A nanobody on ribosome-binding factor A: what does each edit do?

The target is ribosome-binding factor A from Nitrospirota, possibly one domain of the full protein. This family of proteins helps bacteria mature the small ribosomal subunit.

Target sequence: MHPFKRAQRVSGSLREDIAHVVLTKIKDPRLGFVTITDVSVAEDLKSARVFVSILKKENVEQSLKVLNSAAGFIRKEISKTLSMKVIPVLSFFEDKSMLYGSKIDKIFEKIHGDNHESTRESD

The site combines several surfaces. One helix offers R15, E16, D17, A19, H20 and L23, so charge sits beside greasy patches. A loop carries I26, K27, L31, G32 and F33, and a strand runs from V34 to V39. A second helix adds Y100, K103, I104, I107, F108, K110 and I111.

The binder is a nanobody, a single antibody domain that makes most of its contacts through three loops, CDR1, CDR2 and CDR3. Residues are numbered sequentially along each chain, not by an antibody scheme. Every structure here is modelled, and the binding effects, plausible as they may be, are predictions that no experiment has tested.

Starting binder: QVQLQESGGGLVQAGGSLRLSCAVSGSIFSLYALGWYRQAPGKQREFVASIFPNGRTKYRDSVKGRFTISRDNAKNTVYLQMNSLKPEDTAVYYCNAIPLYSRSGEPLQEYWGQGTQVTVSS

The predicted pose of the binder on its target:
Amino acid sequence: MHPFKRAQRVSGSLREDIAHVVLTKIKDPRLGFVTITDVSVAEDLKSARVFVSILKKENVEQSLKVLNSAAGFIRKEISKTLSMKVIPVLSFFEDKSMLYGSKIDKIFEKIHGDNHESTRESD
Amino acid sequence: QVQLQESGGGLVQAGGSLRLSCAVSGSIFSLYALGWYRQAPGKQREFVASIFPNGRTKYRDSVKGRFTISRDNAKNTVYLQMNSLKPEDTAVYYCNAIPLYSRSGEPLQEYWGQGTQVTVSS
């Protein structure tokens, strides 16, 4: 297999594996609601930059701290599904795309707005 | 494309129970945020319950303690167990899915089922 095709396939599999661990296994309550939007793997496969969208702006800094503190745990979890001996070191960054973030905010506001709706219903 | 099909609705006496099911097609069901909403005639659709990939749940206050949302990732199905039903629970119940991750080319958007009627007689 060509090195370029292998790197592309590893990037796709890595993105999915990272998403699975973050969304299902990170239970830290300080982590805001997060979506994995992109993973950029270096050509030598030793490092990866993981881009995330986080629901509330005030939660972004804390959520990135949680994710970067958990990077070793996340890396260990994804190593269970990869046959490589060297798994990329992960670093997490905010995805500042306005279009993507705005769409996600609208969707999640419907889910997280029930306390305000309950207050209105008691009226 | 993600498709949702609700089932399990029907007519039940106040104080009774129903279990709603929603079969969800699509990729990576385990990474969906799943929910139930309801709409009574002449009212706006309102949130009932949600469950996230990490197992966190959230409930509308008026159903908390009576309704339980759960998911079965092996069957690609989300459930709403409704106990101690009241006439004010009468509505069309809709299943909702929001993929929190998608493979290349799939849009990140919310998807809805067509609904199932729940009628609670007094």

This starting design is the first running best. Each variant is compared with the running best of its moment, and replaces it only if predicted to bind better.

The first edit is Y101S, in CDR3. In the starting design, the binder's Y101 lies against R15, E16 and A19 of the target's first helix. Does Y101S make this binder a better binder?

Prediction: No, a much worse one. The model no longer places the binder with confidence, so S101 has no contacts to read. A likely reason is that serine is too small to replace the broad contact surface of the tyrosine ring. The starting design remains the running best.

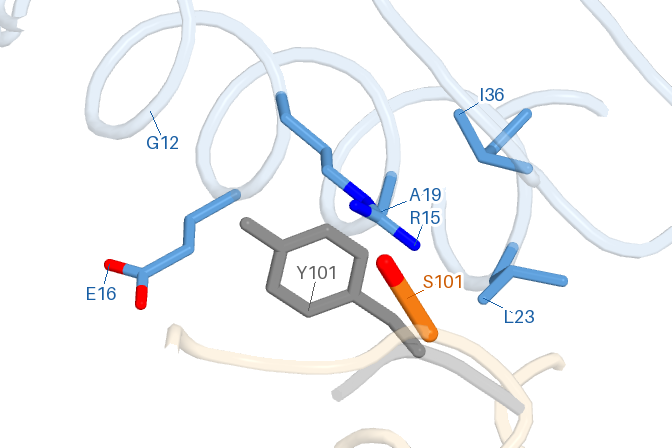
Close-up of Y101S, with the old side chain in gray, the new one in orange and target residues, including R15, E16 and A19, in blue. Only one of the repeated predictions is pictured each time, with dashes for its possible hydrogen bonds; the text counts only contacts that most of the models share.

Next door in CDR3, the edit is S102T. The binder's S102 makes only slight contact with the target's R15. Would S102T leave the binder binding the target any differently from the running best?

Prediction: Yes, more strongly. T102 now makes a hydrogen bond to R15 through its backbone. Since serine also has a backbone, the new side chain can help only indirectly, and the contacts don't show how. S102T is carried forward.

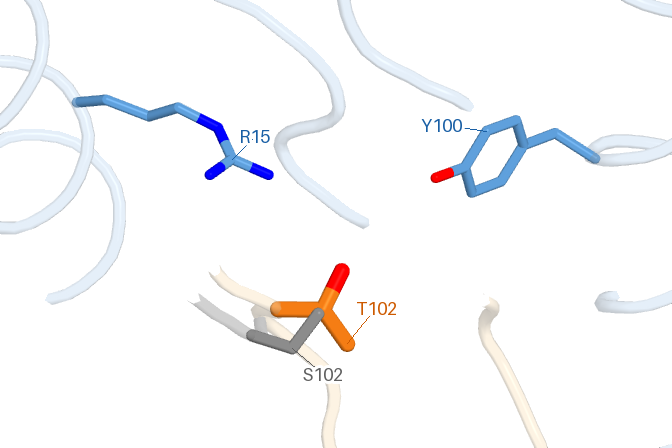
Close-up of S102T, with target residues R15 and Y100.

Two edits come together here: S30G in CDR1 and P53V in CDR2. The binder's S30 lightly touches H20 and T24, while P53 rests against L23. Tell me plainly whether S30G with P53V helps or harms the binder's binding.

Prediction: Harms, and severely. No dependable placement emerges, so there are no new contacts to compare. Glycine removes a polar side chain and adds flexibility, while valine replaces a rigid ring, but the pair can't show which change matters. Neither edit is kept.

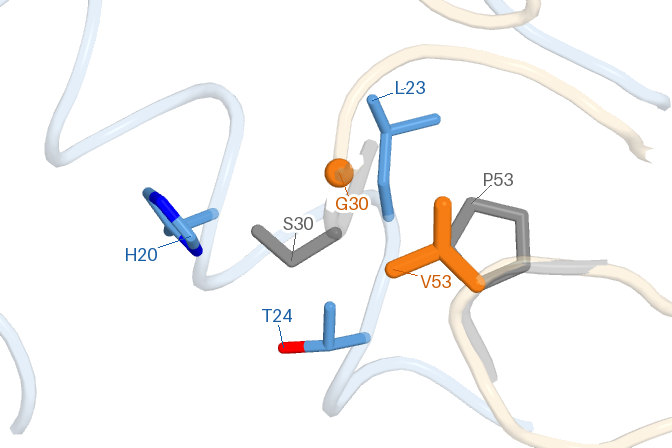
Close-up of S30G and P53V, the variant laid onto the earlier design's pose, with target residues H20, L23 and T24.

Three edits arrive at once: I28R and L31F in CDR1, and N54D in CDR2. The binder's I28 sits against E16, and L31 against A19, H20 and L23. N54 pairs backbone to backbone with L23 and also touches T24. Does this trio make the binder a better binder?

Prediction: Yes, it does. R28 forms salt bridges with E16 and D17 and lies against H20. F31 covers E16, A19 and H20. D54 keeps its contacts with L23 and T24, and its backbone adds a hydrogen bond to K27. Elsewhere, S30 gains a hydrogen bond to H20, though T102 gives up its backbone bond to R15. Arginine's positive charge plausibly suits the two acids, but no single edit can claim the gain. All three are carried forward.

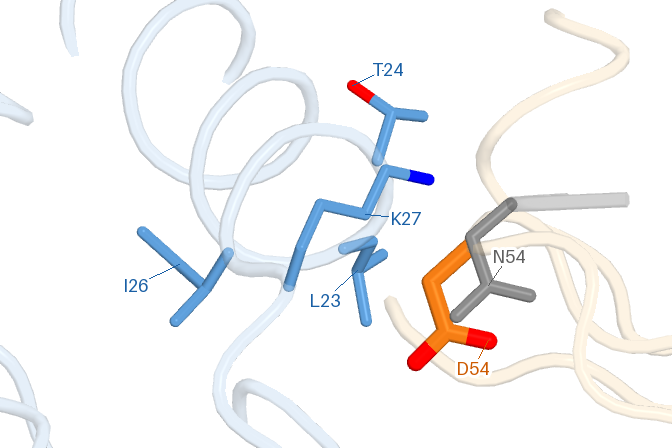
Close-up of N54D, with target residues L23, T24, I26 and K27.

Now F31S in CDR1 is paired with S50L in CDR2. The binder's F31 covers E16, A19 and H20, while S50 only grazes I111. Would these edits leave the binder binding the target any differently from the running best?

Prediction: Yes, far more weakly. The model finds no placement it can trust. F31S removes a large aromatic surface, a plausible source of harm, but S50L may contribute too. The running best is unchanged.

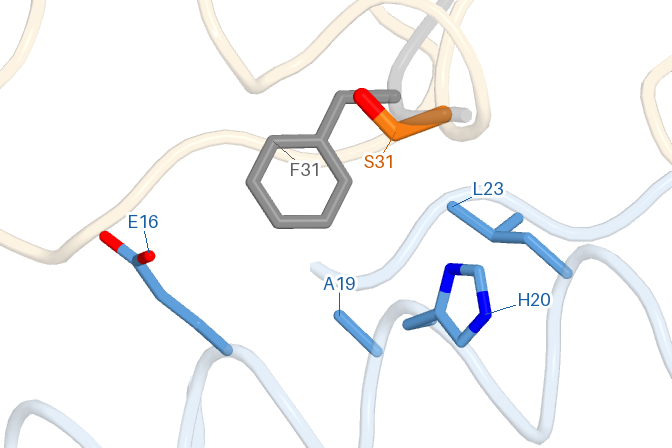
Close-up of F31S, the variant laid onto the earlier design's pose, with target residues E16, A19, H20 and L23.

The next edit is F52N, in CDR2. The binder's F52 nestles against two target phenylalanines, F33 and F108. Tell me plainly whether F52N helps or harms the binder's binding.

Prediction: Harms, by a wide margin. The complex loses its well-defined pose. Asparagine is smaller and polar, so it probably makes a poor partner for two aromatic rings. F52 stays.

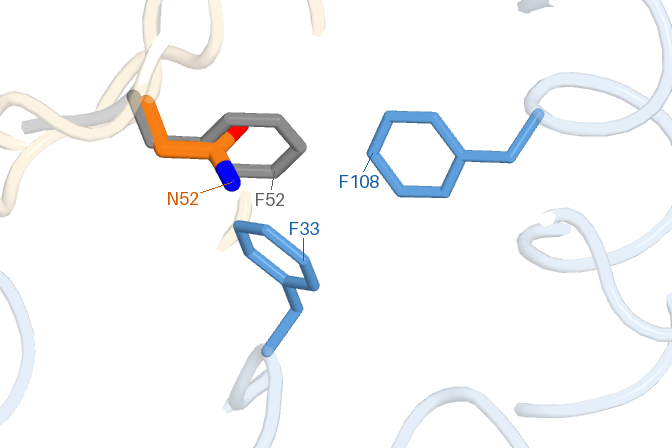
Close-up of F52N, the variant laid onto the earlier design's pose, with target residues F33 and F108.

The same CDR2 position takes a larger, charged residue in F52R. The old ring, again, lies against F33 and F108. Does F52R make this binder a better binder?

Prediction: No, a far worse one. Here the binder does settle, but in a shifted pose. R52 still touches F33 but no longer F108. L100 gains contact with F33, while D54 loses its backbone bond to K27 and R56 its contacts with G32 and F33. Arginine has the length but not the greasy aromatic face, which may be what this pocket favors. F52 stays again.

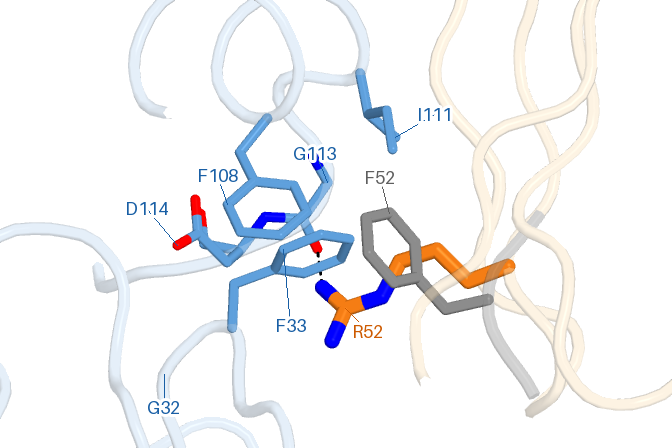
Close-up of F52R, with target residues including G32, F33, F108 and I111.

In CDR3, the edit is L100T. The binder's L100 packs between L23 and F108, and its backbone pairs with that of I36. Would L100T leave the binder binding the target any differently from the running best?

Prediction: Yes, much more weakly. No reliable pose remains. Threonine is smaller and more polar than leucine, so it likely fills this greasy spot less well. L100 is retained.

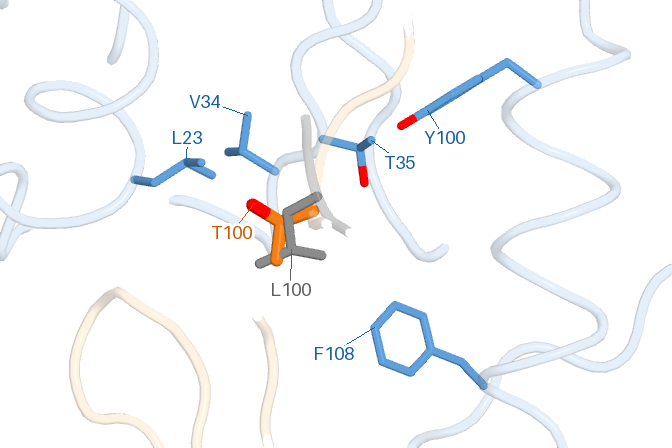
Close-up of L100T, the variant laid onto the earlier design's pose, with target residues including L23, V34, T35 and F108.

Three edits are combined: F31Y in CDR1, P53I in CDR2 and L100A in CDR3. F31 covers E16, A19 and H20; P53 meets L23; L100 meets L23 and F108 and pairs with I36. Tell me plainly whether this combination helps or harms the binder's binding.

Prediction: Harms, and heavily. The model can't settle on a placement. Alanine gives up much of leucine's greasy surface, which may matter, but the shares of F31Y and P53I remain unknown. None of the three is kept.

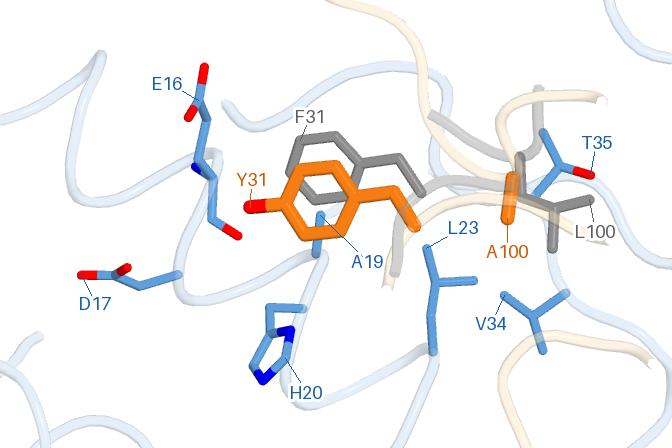
Close-up of F31Y and L100A, the variant laid onto the earlier design's pose, with target residues including E16, A19, H20 and L23.

Two CDR3 edits come next, I98V and R103H. The binder's I98 rests on I107 and F108, while R103 forms a salt bridge with E16. Does this pair make the binder a better binder?

Prediction: Yes, it does. V98 still sits on greasy residues, now I107 and I111. H103 trades the salt bridge for side-chain hydrogen bonds to R15 and D38, and T102 gains contact with Y100. Histidine's polar ring plausibly suits that charged pair, though the two edits aren't separated. Both are carried forward.

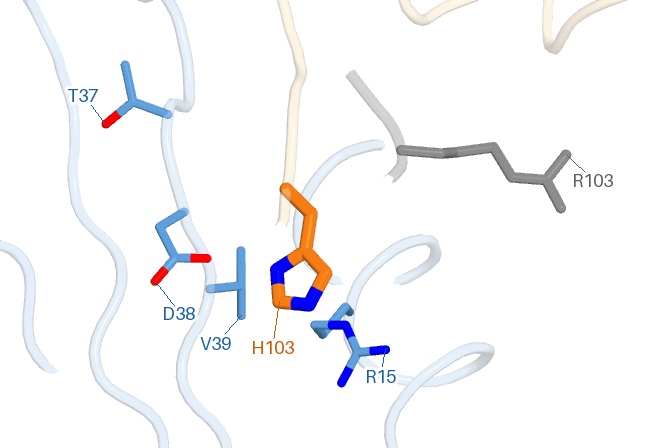
Close-up of R103H, the old binder laid onto the new pose, with target residues R15, T37, D38 and V39.

Two more CDR3 edits follow: V98K and L100D. The binder's V98 touches I107 and I111; L100 packs on L23 and F108 and pairs with I36. Would they leave the binder binding the target any differently from the running best?

Prediction: Yes, far more weakly. No trustworthy pose results. Both edits put charge where the neighbors are mostly greasy, a likely penalty, though their effects can't be divided. The running best keeps V98 and L100.

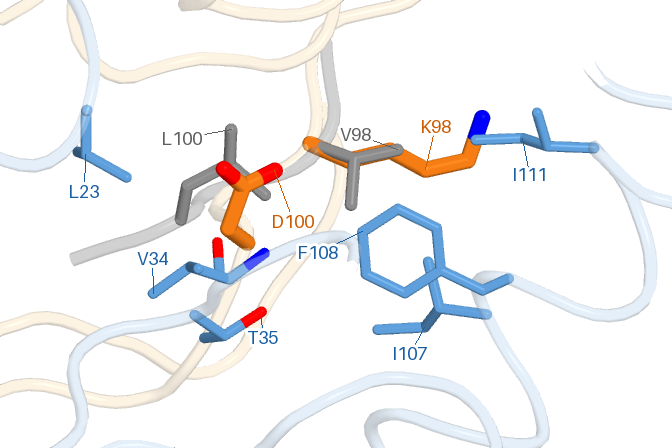
Close-up of V98K and L100D, the variant laid onto the earlier design's pose, with target residues including L23, I107, F108 and I111.

In CDR2, D54N restores the starting residue. The binder's D54 pairs through its backbone with L23, touches T24 and makes a backbone hydrogen bond to K27. Tell me plainly whether D54N helps or harms the binder's binding.

Prediction: Neither, really. N54 keeps the pairing with L23 and the contact with T24. It swaps the backbone bond to K27 for packing there, plus a side-chain hydrogen bond to the backbone of I26. R56 loses its bond to G32. These gains and losses may roughly cancel. D54 stays in the running best.

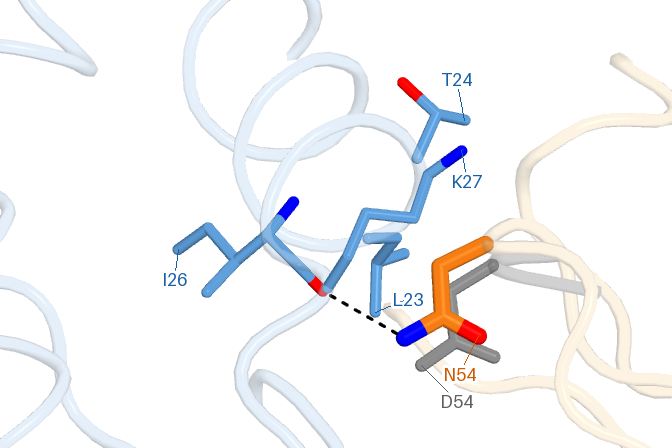
Close-up of D54N, with target residues L23, T24, I26 and K27.

Two arginines are introduced together: S30R in CDR1 and G105R in CDR3. The binder's S30 hydrogen-bonds to H20 and lies against it, while G105 lightly touches Y100. Does this pair make the binder a better binder?

Prediction: No, a worse one. Yet new contacts appear: R30 forms a salt bridge with E16, and R105 forms one with D95 and pairs through its backbone with T37. Meanwhile R28 loses its salt bridge with D17, and R56 its hydrogen bonds to L31 and G32. Perhaps R30 and R28, both positive, compete for the same acidic patch. Neither edit is kept.

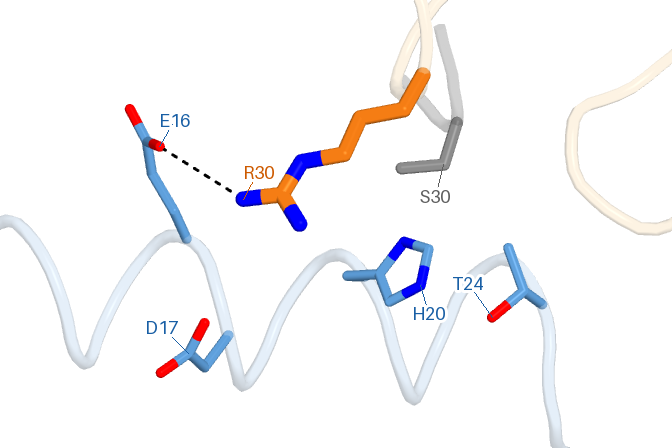
Close-up of S30R, with target residues E16, D17, H20 and T24.

Another trio combines S30E in CDR1 with S50G and P53F in CDR2. S30 bonds to H20, S50 grazes I111, and P53 rests on L23. Would these edits leave the binder binding the target any differently from the running best?

Prediction: Yes, much more weakly. The binder takes up a different pose, in which E30 and G50 hold no lasting contact and F53 only brushes S97. A negative charge near E16 may be unwelcome, but the contacts can't assign the blame among three edits. The running best stands.

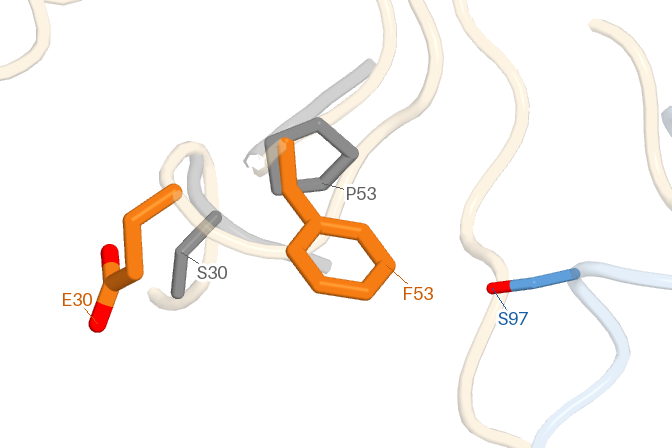
Close-up of S30E and P53F, the old binder laid onto the new pose, with target residue S97.

The last edit is Y101D, in CDR3. The binder's Y101 now lies against E16, A19 and I36. Tell me plainly whether Y101D helps or harms the binder's binding.

Prediction: Harms, by a large margin. Confidence in the pose disappears. Aspartate lacks the aromatic ring, and its negative charge probably sits poorly near E16. Y101 is retained.

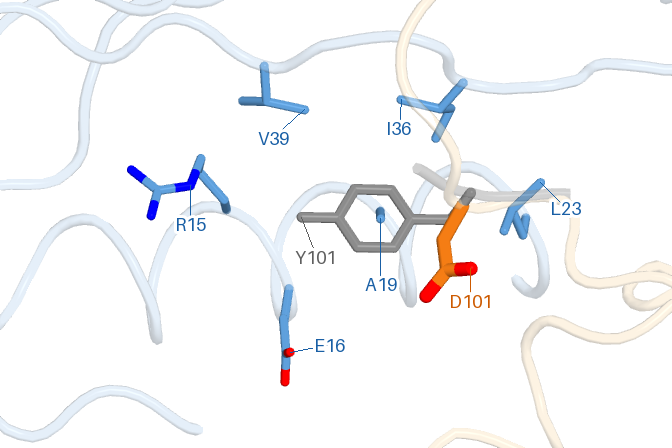
Close-up of Y101D, the variant laid onto the earlier design's pose, with target residues including E16, A19 and I36.

The overall best is therefore the variant that added I98V and R103H to the earlier gains. It carries I28R, L31F, N54D, I98V, S102T and R103H, and is predicted to bind far better than the starting design.

Final binder: QVQLQESGGGLVQAGGSLRLSCAVSGSRFSFYALGWYRQAPGKQREFVASIFPDGRTKYRDSVKGRFTISRDNAKNTVYLQMNSLKPEDTAVYYCNAVPLYTHSGEPLQEYWGQGTQVTVSS

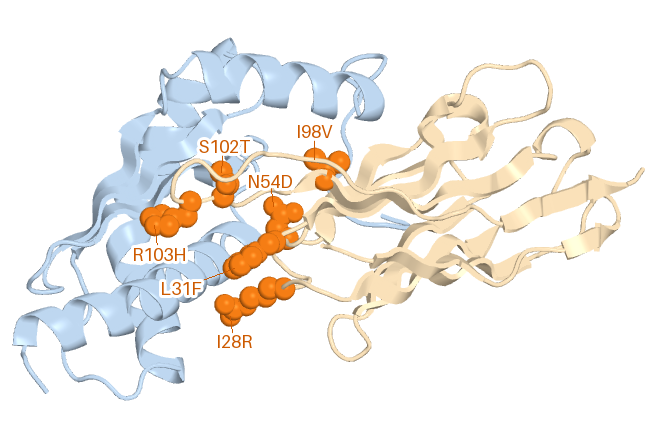
The whole final complex, target in pale blue and binder in pale orange, with the side chains that differ from the start as orange spheres.

What does this target want from a binder? The predictions favor greasy or aromatic side chains at three positions tested singly. Position 52 wants a phenylalanine against F33 and F108, not asparagine or arginine. Position 100 wants leucine against L23 and F108, not threonine. Position 101 wants tyrosine beside E16, A19 and I36, not serine or aspartate.

Other lessons are less certain because edits came together. Phenylalanine at 31, proline at 53 and a small greasy residue at 98 belong to the best design, and every variant that replaces them there fares far worse, but always with other changes present. Arginine at 28 suits the acidic E16 and D17, and histidine at 103 reaches R15 and D38. Threonine at 102 is favored on its own, for reasons the contacts leave open. Position 54 accepts aspartate or asparagine about equally.

The predictions advise against shrinking the central greasy contacts or placing charge among them. They also caution that an added salt bridge need not improve binding if existing contacts are lost.